# Fitting a minibinder to a sigma factor sensor

A single tryptophan sits among the leucines, alanines and methionine of this binding site, a helical surface bordered by lysines and arginines. It belongs to a Phnomibacter protein annotated as a sensor of an ECF-type sigma factor, and the sequence used here may be one domain of it.

Target: MKKILLFVWMLGLGFVAQAQDKKEDALEALRIAFISKQLELTPAEAEKFWPVYNKYQGDLRRMMQEHRDKKGSELDWEEKLLNMRKQYKPEFTKCISEQKFDRLIRAERTWGDMLRKELQRRREAGERPGMGRPPMVRPRQ

Starting binder, 79 residues: DDEIVRIFSSFIRILFRLEDELEDVVDDDEIERAIRTFIRAAQRYARSDGNDEEAEESLLGAAREMRRFAEELIRRRRR

All structures and binding effects here are model predictions, and experiments might show something different.

The binder's first helix lays F8, F11, I12, L15 and F16 across the target's nonpolar surface, including L30, W111 and M114. Its third helix runs along the target from K22 to K37. Each step mutates the best binder so far, called the reference, and is compared with it.

## 1. V5→A and L18→Y

Both mutations are in the binder's first helix, where V5 rests against target M114 and L18 makes a backbone hydrogen bond with target K23. Computed binding goes down, and the starting design remains the reference. The variant has no reliable placement on the target. Alanine may cover the methionine less well, or tyrosine may be too bulky, but the two effects cannot be separated.

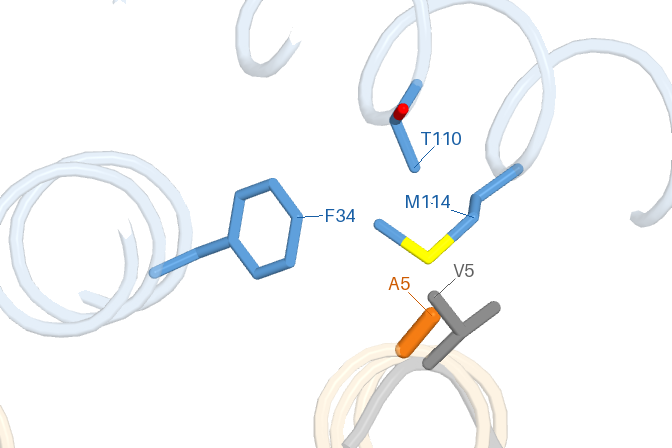
V5→A near target F34, T110 and M114, with the old side chain gray, the new one orange and target residues blue. The close-ups each come from a single predicted structure, whose polar contacts are dashed; only those that persist from model to model count as bonds in the text.

## 2. V26→Y

V26, in the binder's second helix, lies against target F15 and V16. The mutation is predicted to be tolerated, with no gain, and is not kept. Tyrosine only grazes target A19, while binder F16 and I35 lose contact with target L115 and K22, respectively. The valine's original contacts apparently count for little.

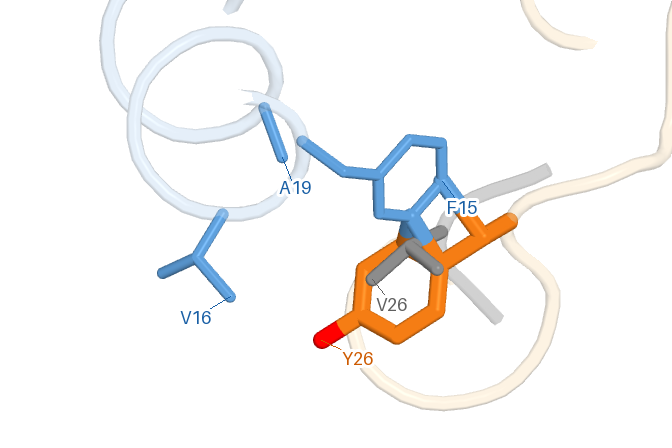
V26→Y with target F15, V16 and A19.

## 3. I35→T, Y45→W and D49→A

In the binder's third helix, I35 meets target K22, and Y45 covers target A33 and K37. D49, in the following loop, just brushes target L41. Together the mutations are predicted to be damaging and are dropped. No dependable pose emerges, so the cost could come from the more polar threonine, the larger ring or the missing charge.

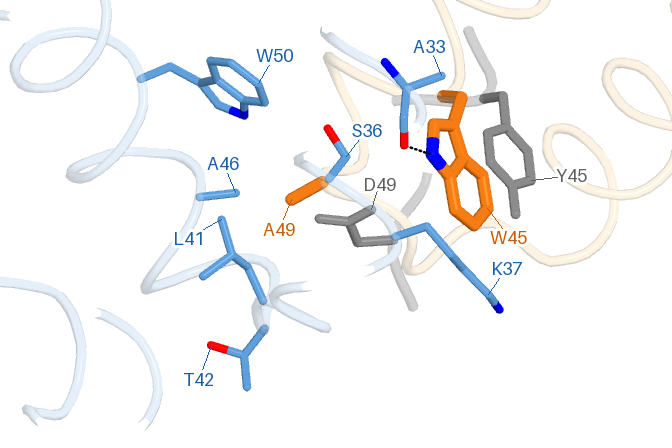
D49→A and Y45→W near target A33, S36, K37 and L41.

## 4. E19→M, E65→D and I74→R

Binder E19, in the first helix, leans on target K23 and shares a backbone hydrogen bond with it. E65 and I74, in the fourth helix, have no persistent target contact. Computed binding goes up, and all three mutations enter the reference.

M19 lies against target K23 and M131, while D65 and R74 stay out of contact. The pose shifts, bringing binder L15, F16 and A46 onto target L30, M131 and A33, respectively, at the expense of some other packing. Methionine plausibly suits the hydrocarbon stem of the lysine, although the gain belongs to the three mutations together.

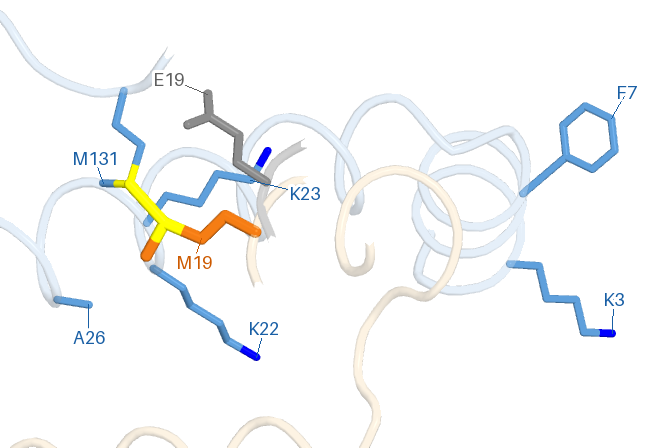
E19→M with target K22, K23, A26 and M131.

## 5. D27→Q

D27 sits in the binder's second helix without a lasting contact to the target. With glutamine there, computed binding goes down, so the aspartate stays. The variant cannot be placed with confidence, and the contacts offer no explanation. Perhaps the negative charge helps beside such a basic target.

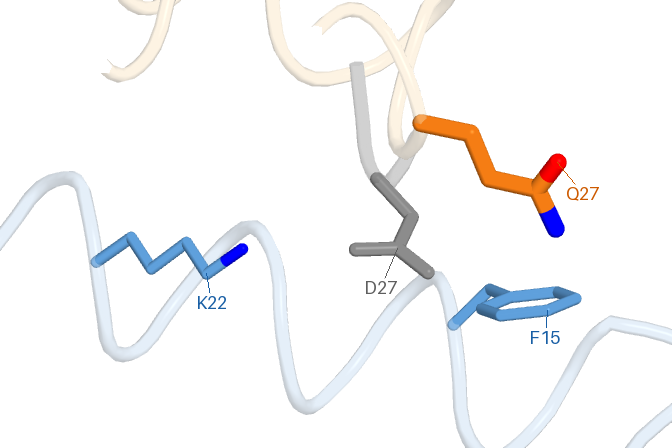
D27→Q, laid onto the earlier design's pose, with target F15 and K22.

## 6. T37→R

Binder T37 is in the third helix and makes no regular contact with the target. Arginine is predicted to be advantageous and is carried forward. It makes no steady contact either, but the pose shifts: binder F8, I12 and I39 gain target L30, L115 and D25, respectively, while binder F16 leaves target M131. The effect is presumably indirect, perhaps because arginine favors a helix more than the β-branched threonine does.

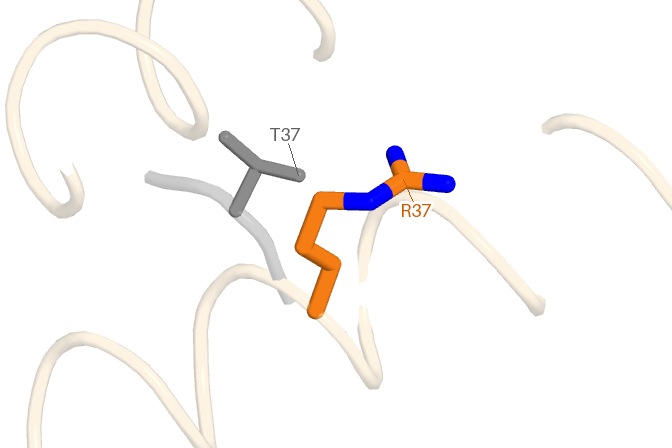
T37→R, with no target residue close enough to draw.

## 7. D20→A

In the binder's first helix, D20 forms a salt bridge with target R122 but also lies near the like charge of target E127. Computed binding is essentially unchanged, and the reference stands. Alanine lightly touches target R122, R128 and G130, and binder D24 picks up a salt bridge with target R128. That new pair, along with relief from repulsion, may offset the lost one.

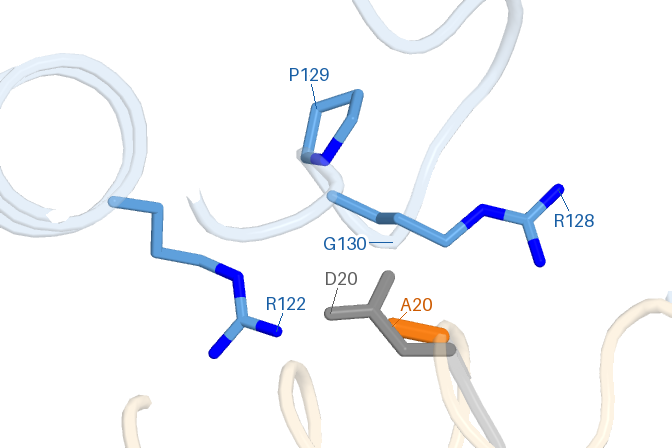
D20→A with target R122, R128, P129 and G130.

## 8. L22→P and V26→Q

L22, in the loop after the binder's first helix, grazes target K23, and binder V26 has no steady partner in the current pose. The pair is predicted to be advantageous and joins the reference.

Q26 both packs against target K23 and hydrogen-bonds to it, and binder I35 now reaches the same lysine. Binder F16 loses target L27, and binder G50 loses a backbone hydrogen bond with target K37. Glutamine suits a lysine because it can lie along the stem while offering a polar tip. P22 has no steady target contact but may stiffen the turn, so either mutation could contribute.

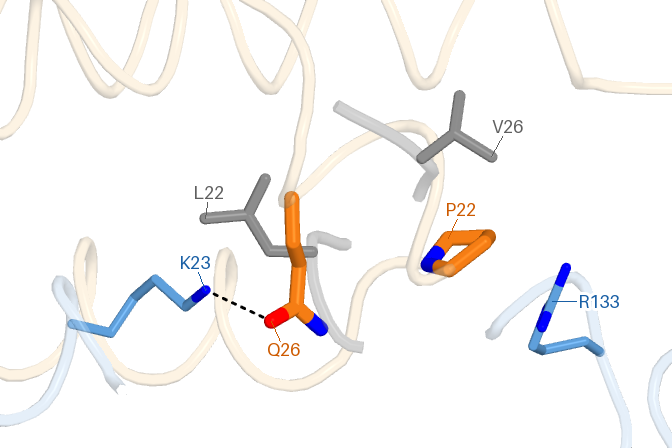
V26→Q and L22→P, with the old binder laid onto the new pose, near target K23 and R133.

## 9. E23→P

Binder E23 follows the new proline, at the start of the second helix, and has no stable target contact. This mutation is predicted to be damaging and is discarded. P23 also stays out of contact, but binder I35 slips off target K23. Consecutive prolines may constrain the turn unfavorably, or the lost charge may matter.

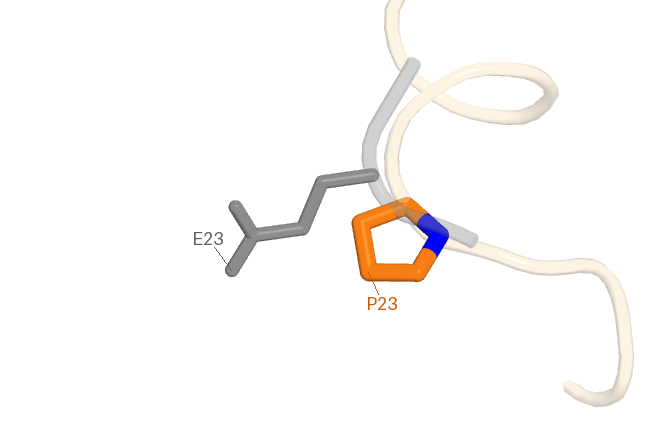
E23→P, with the old binder laid onto the new pose and no target residue close enough to draw.

## 10. Q43→Y and Y45→E

Both positions are in the binder's third helix, where Q43 has no steady partner and Y45 lies against target K37. Computed binding goes down sharply, and neither mutation is kept. There is no trustworthy pose to inspect. Glutamate could pair with a lysine in principle, but it lacks the ring's broad packing surface. That is a plausible cause, though the added tyrosine may also be responsible.

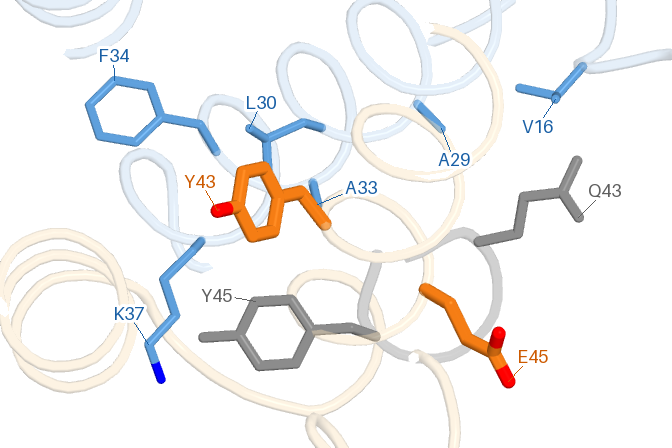
Q43→Y and Y45→E, laid onto the earlier design's pose, near target A29, A33, F34 and K37.

## 11. F16→Q, E23→D and R77→Y

F16, in the binder's first helix, nestles among target L115, E118, L119 and R122. Binder E23 and R77, in the second and fourth helices, have no regular target contacts. The combination is predicted to be severely damaging and is rejected. The model finds no convincing pose. Putting a polar amide where a ring covered two leucines is the likeliest cause, although it is not tested alone.

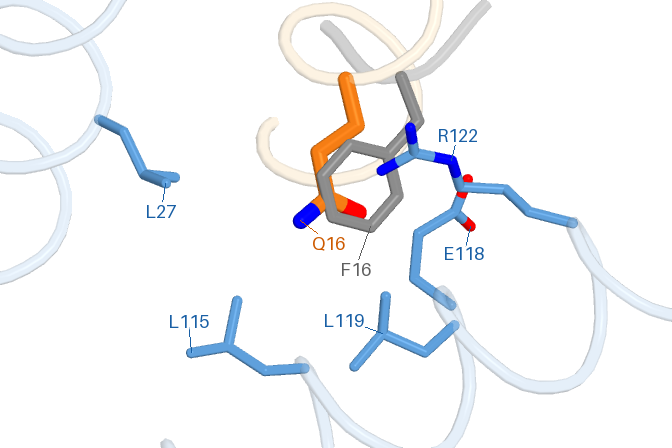
F16→Q with target L27, L115, E118, L119 and R122.

## 12. F38→V

From the third helix, binder F38 spans target A26 and L30. Computed binding goes down with valine, so the phenylalanine stays. V38 keeps target L30 but no longer reaches A26. Binder I39 gains target A29, but binder Q26 and I35 lose their packing on target K23, and I35 also leaves target K22. The large ring probably fills the space over the small alanine and helps seat its neighbors.

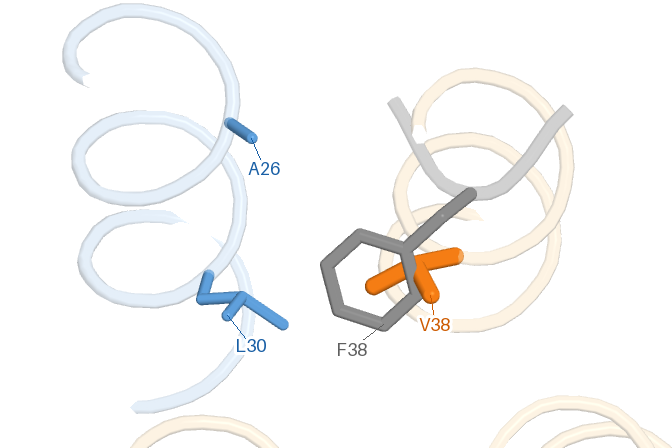
F38→V with target A26 and L30.

## 13. G50→A

G50, in the loop after the binder's third helix, makes only glancing contact with target K37. Computed binding goes up, and A50 becomes part of the reference. The contact remains marginal, and binder I4 loses target F34, so packing does not explain the gain. Alanine may reduce the loop's flexibility near the lysine.

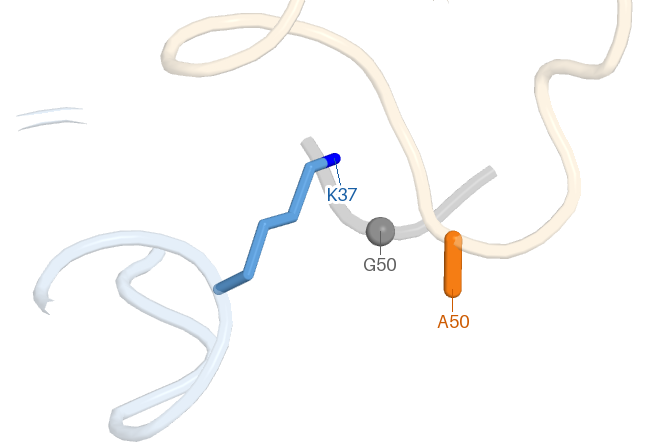
G50→A beside target K37.

## 14. D49→N

In the same binder loop, D49 now makes a backbone hydrogen bond with target K37. Asparagine is predicted to be damaging and is not adopted. N49 has no steady target contact, and binder D20 stops packing against target R122, although binder I4 regains target F34. Since the two side chains are similar in shape, the negative charge may be what holds this loop near the lysine.

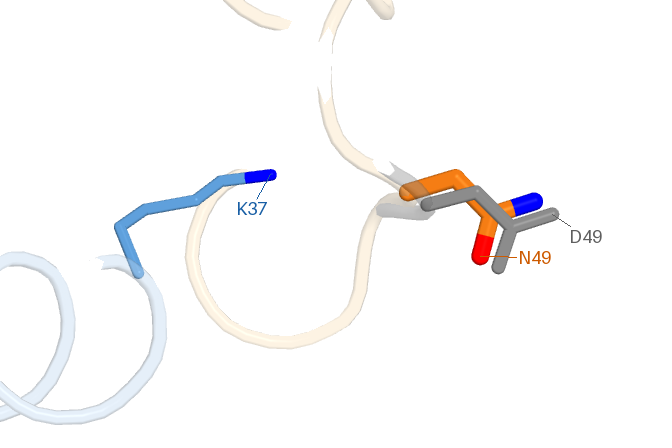
D49→N beside target K37.

## 15. Q43→K

Binder Q43, in the third helix, still has no persistent target contact. Lysine is predicted to be tolerated without benefit, leaving the reference as it is. K43 finds no partner either, as expected of an exposed position that accepts another long, polar side chain.

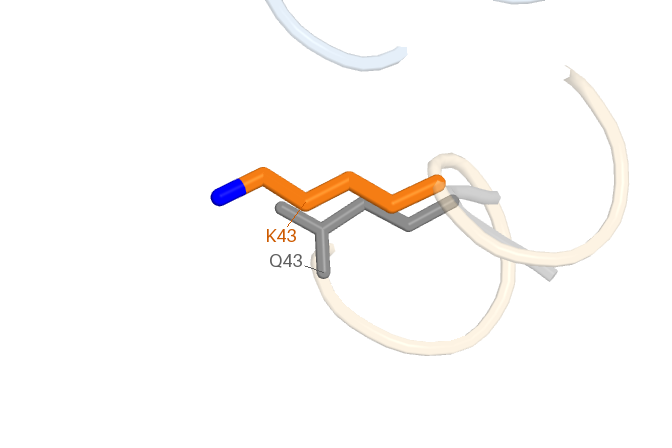
Q43→K, with no target residue close enough to draw.

## 16. D20→R and Q26→L

Binder D20 packs against target R122 and forms a salt bridge with it, while binder Q26 packs and hydrogen-bonds with target K23. Computed binding goes down, and both mutations are dropped. R20 puts a positive charge next to the target's arginine. L26 keeps the packing but cannot make the hydrogen bond, and binder L18 loses target K23. Repulsion and the missing bond could each contribute.

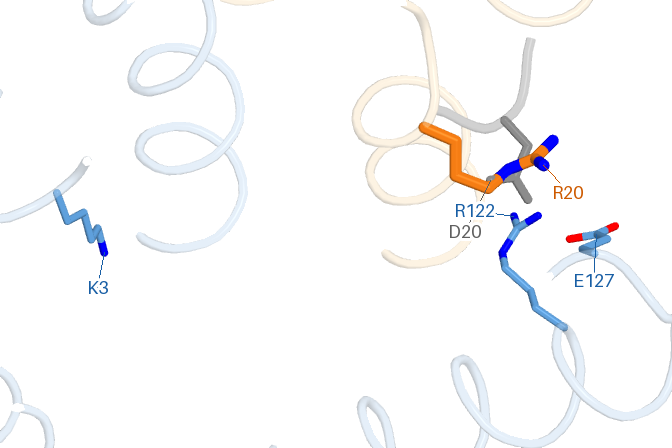
D20→R with target K3, R122 and E127.

## 17. I7→K, E32→K and I39→G

I7, in the binder's first helix, has no steady target contact. In the third helix, E32 rests on target K22, and I39 on target D25 and A26. Computed binding holds about level, and the reference is retained. Neither new lysine engages the target, and G39 only skims target A26 and A29. Binder L18 and F38 also lose target K23 and A26, respectively. These contacts seem dispensable in this combination, though opposing effects could be cancelling.

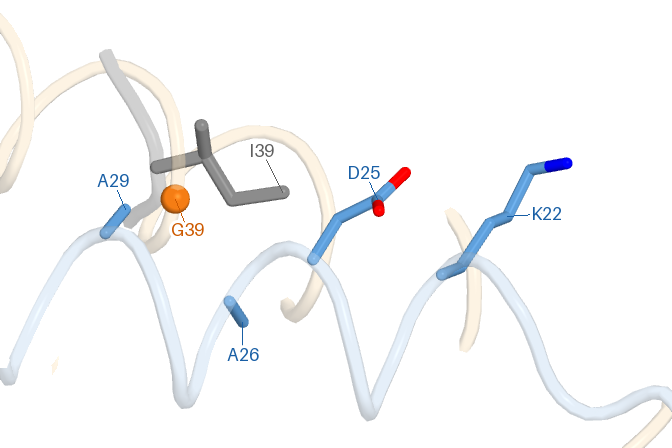
I39→G with target K22, D25, A26 and A29.

## 18. D49→L

This step replaces binder D49, the loop residue with a backbone hydrogen bond to target K37, with a nonpolar side chain. The mutation is predicted to be damaging, and the aspartate remains. L49 packs against target P43 instead. As with asparagine, the bond to the lysine disappears and binder D20 loses its packing on target R122. Two different uncharged replacements now suggest that the charge matters.

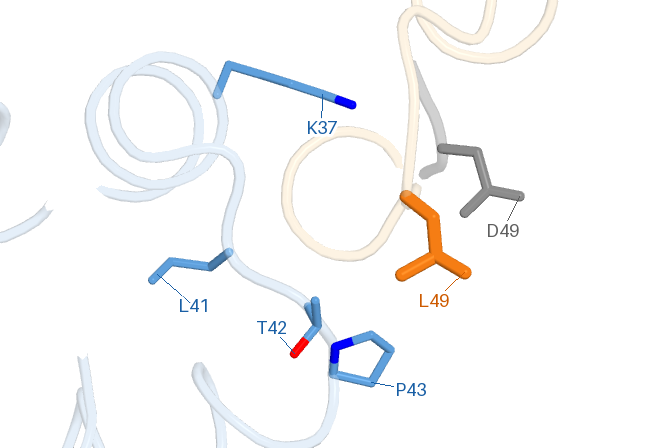
D49→L with target K37, L41, T42 and P43.

## 19. V5→E, D20→A and E72→R

Binder V5 contacts target M114, binder D20 pairs with target R122, and E72, in the fourth helix, has no steady partner. The set is predicted to be tolerated but brings no gain and is not kept. E5 moves to target T110, A20 meets target R128, and R72 stays out of contact. Binder F16 gains target L27, while binder L18 loses target K23. Positions 5 and 20 appear able to trade one peripheral contact for another.

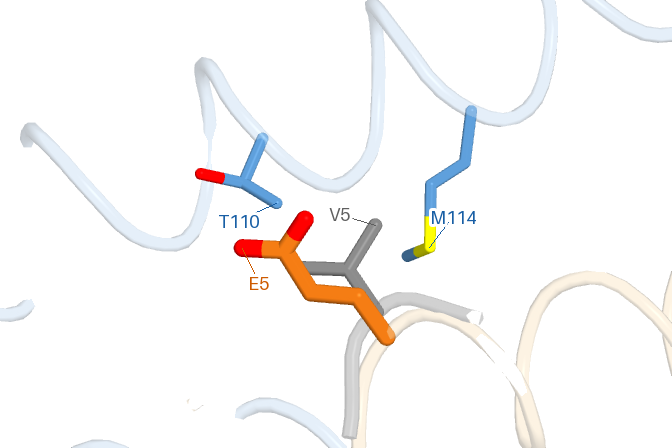
V5→E with target T110 and M114.

## The resulting binder

The best design is the reference from step 13, which carries E19→M, L22→P, V26→Q, T37→R, G50→A, E65→D and I74→R. Its computed binding is far above that of the start, and its interface is modelled with confidence.

Final binder: DDEIVRIFSSFIRILFRLMDEPEDVQDDDEIERAIRRFIRAAQRYARSDANDEEAEESLLGAARDMRRFAEELRRRRRR

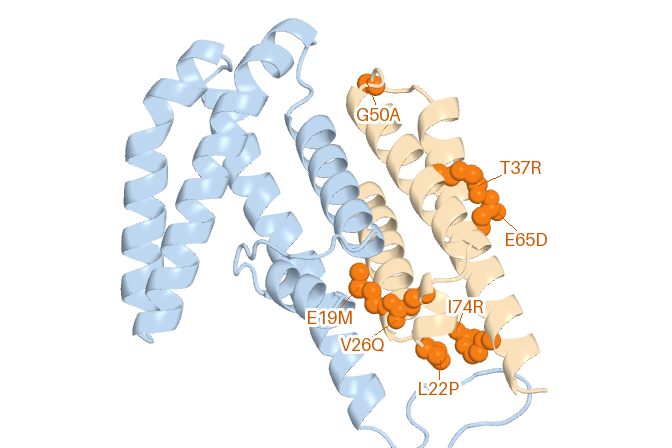
The final complex, with the target pale blue, the binder pale orange and side chains that differ from the start as orange spheres.

## What this target wants

The predictions favor a nonpolar helical face over target L27, L30, F34, W111, M114, L115 and L119. Binder F8, F11, I12 and L15 supply much of it, though none is mutated here. Large rings are favored at binder positions 38, over target A26 and L30, and probably 16, between the target's leucines and R122.

At the basic rim, the predictions favor side chains that lie along the lysines or complement their tips. Binder M19 and Q26 do this at target K23, though both arrive with other mutations. Binder Y45 and an acidic D49 serve target K37. Binder position 20, facing target R122, accepts aspartate or alanine, while arginine is suspect. Binder R37 and A50 are also favored, probably for their effects on the binder's own shape.

The modelled results argue against shrinking binder F38, removing the charge from D27 or D49, or putting proline at position 23. Polar replacements for binder F16 and Y45 look risky too, although that evidence comes from combined mutations.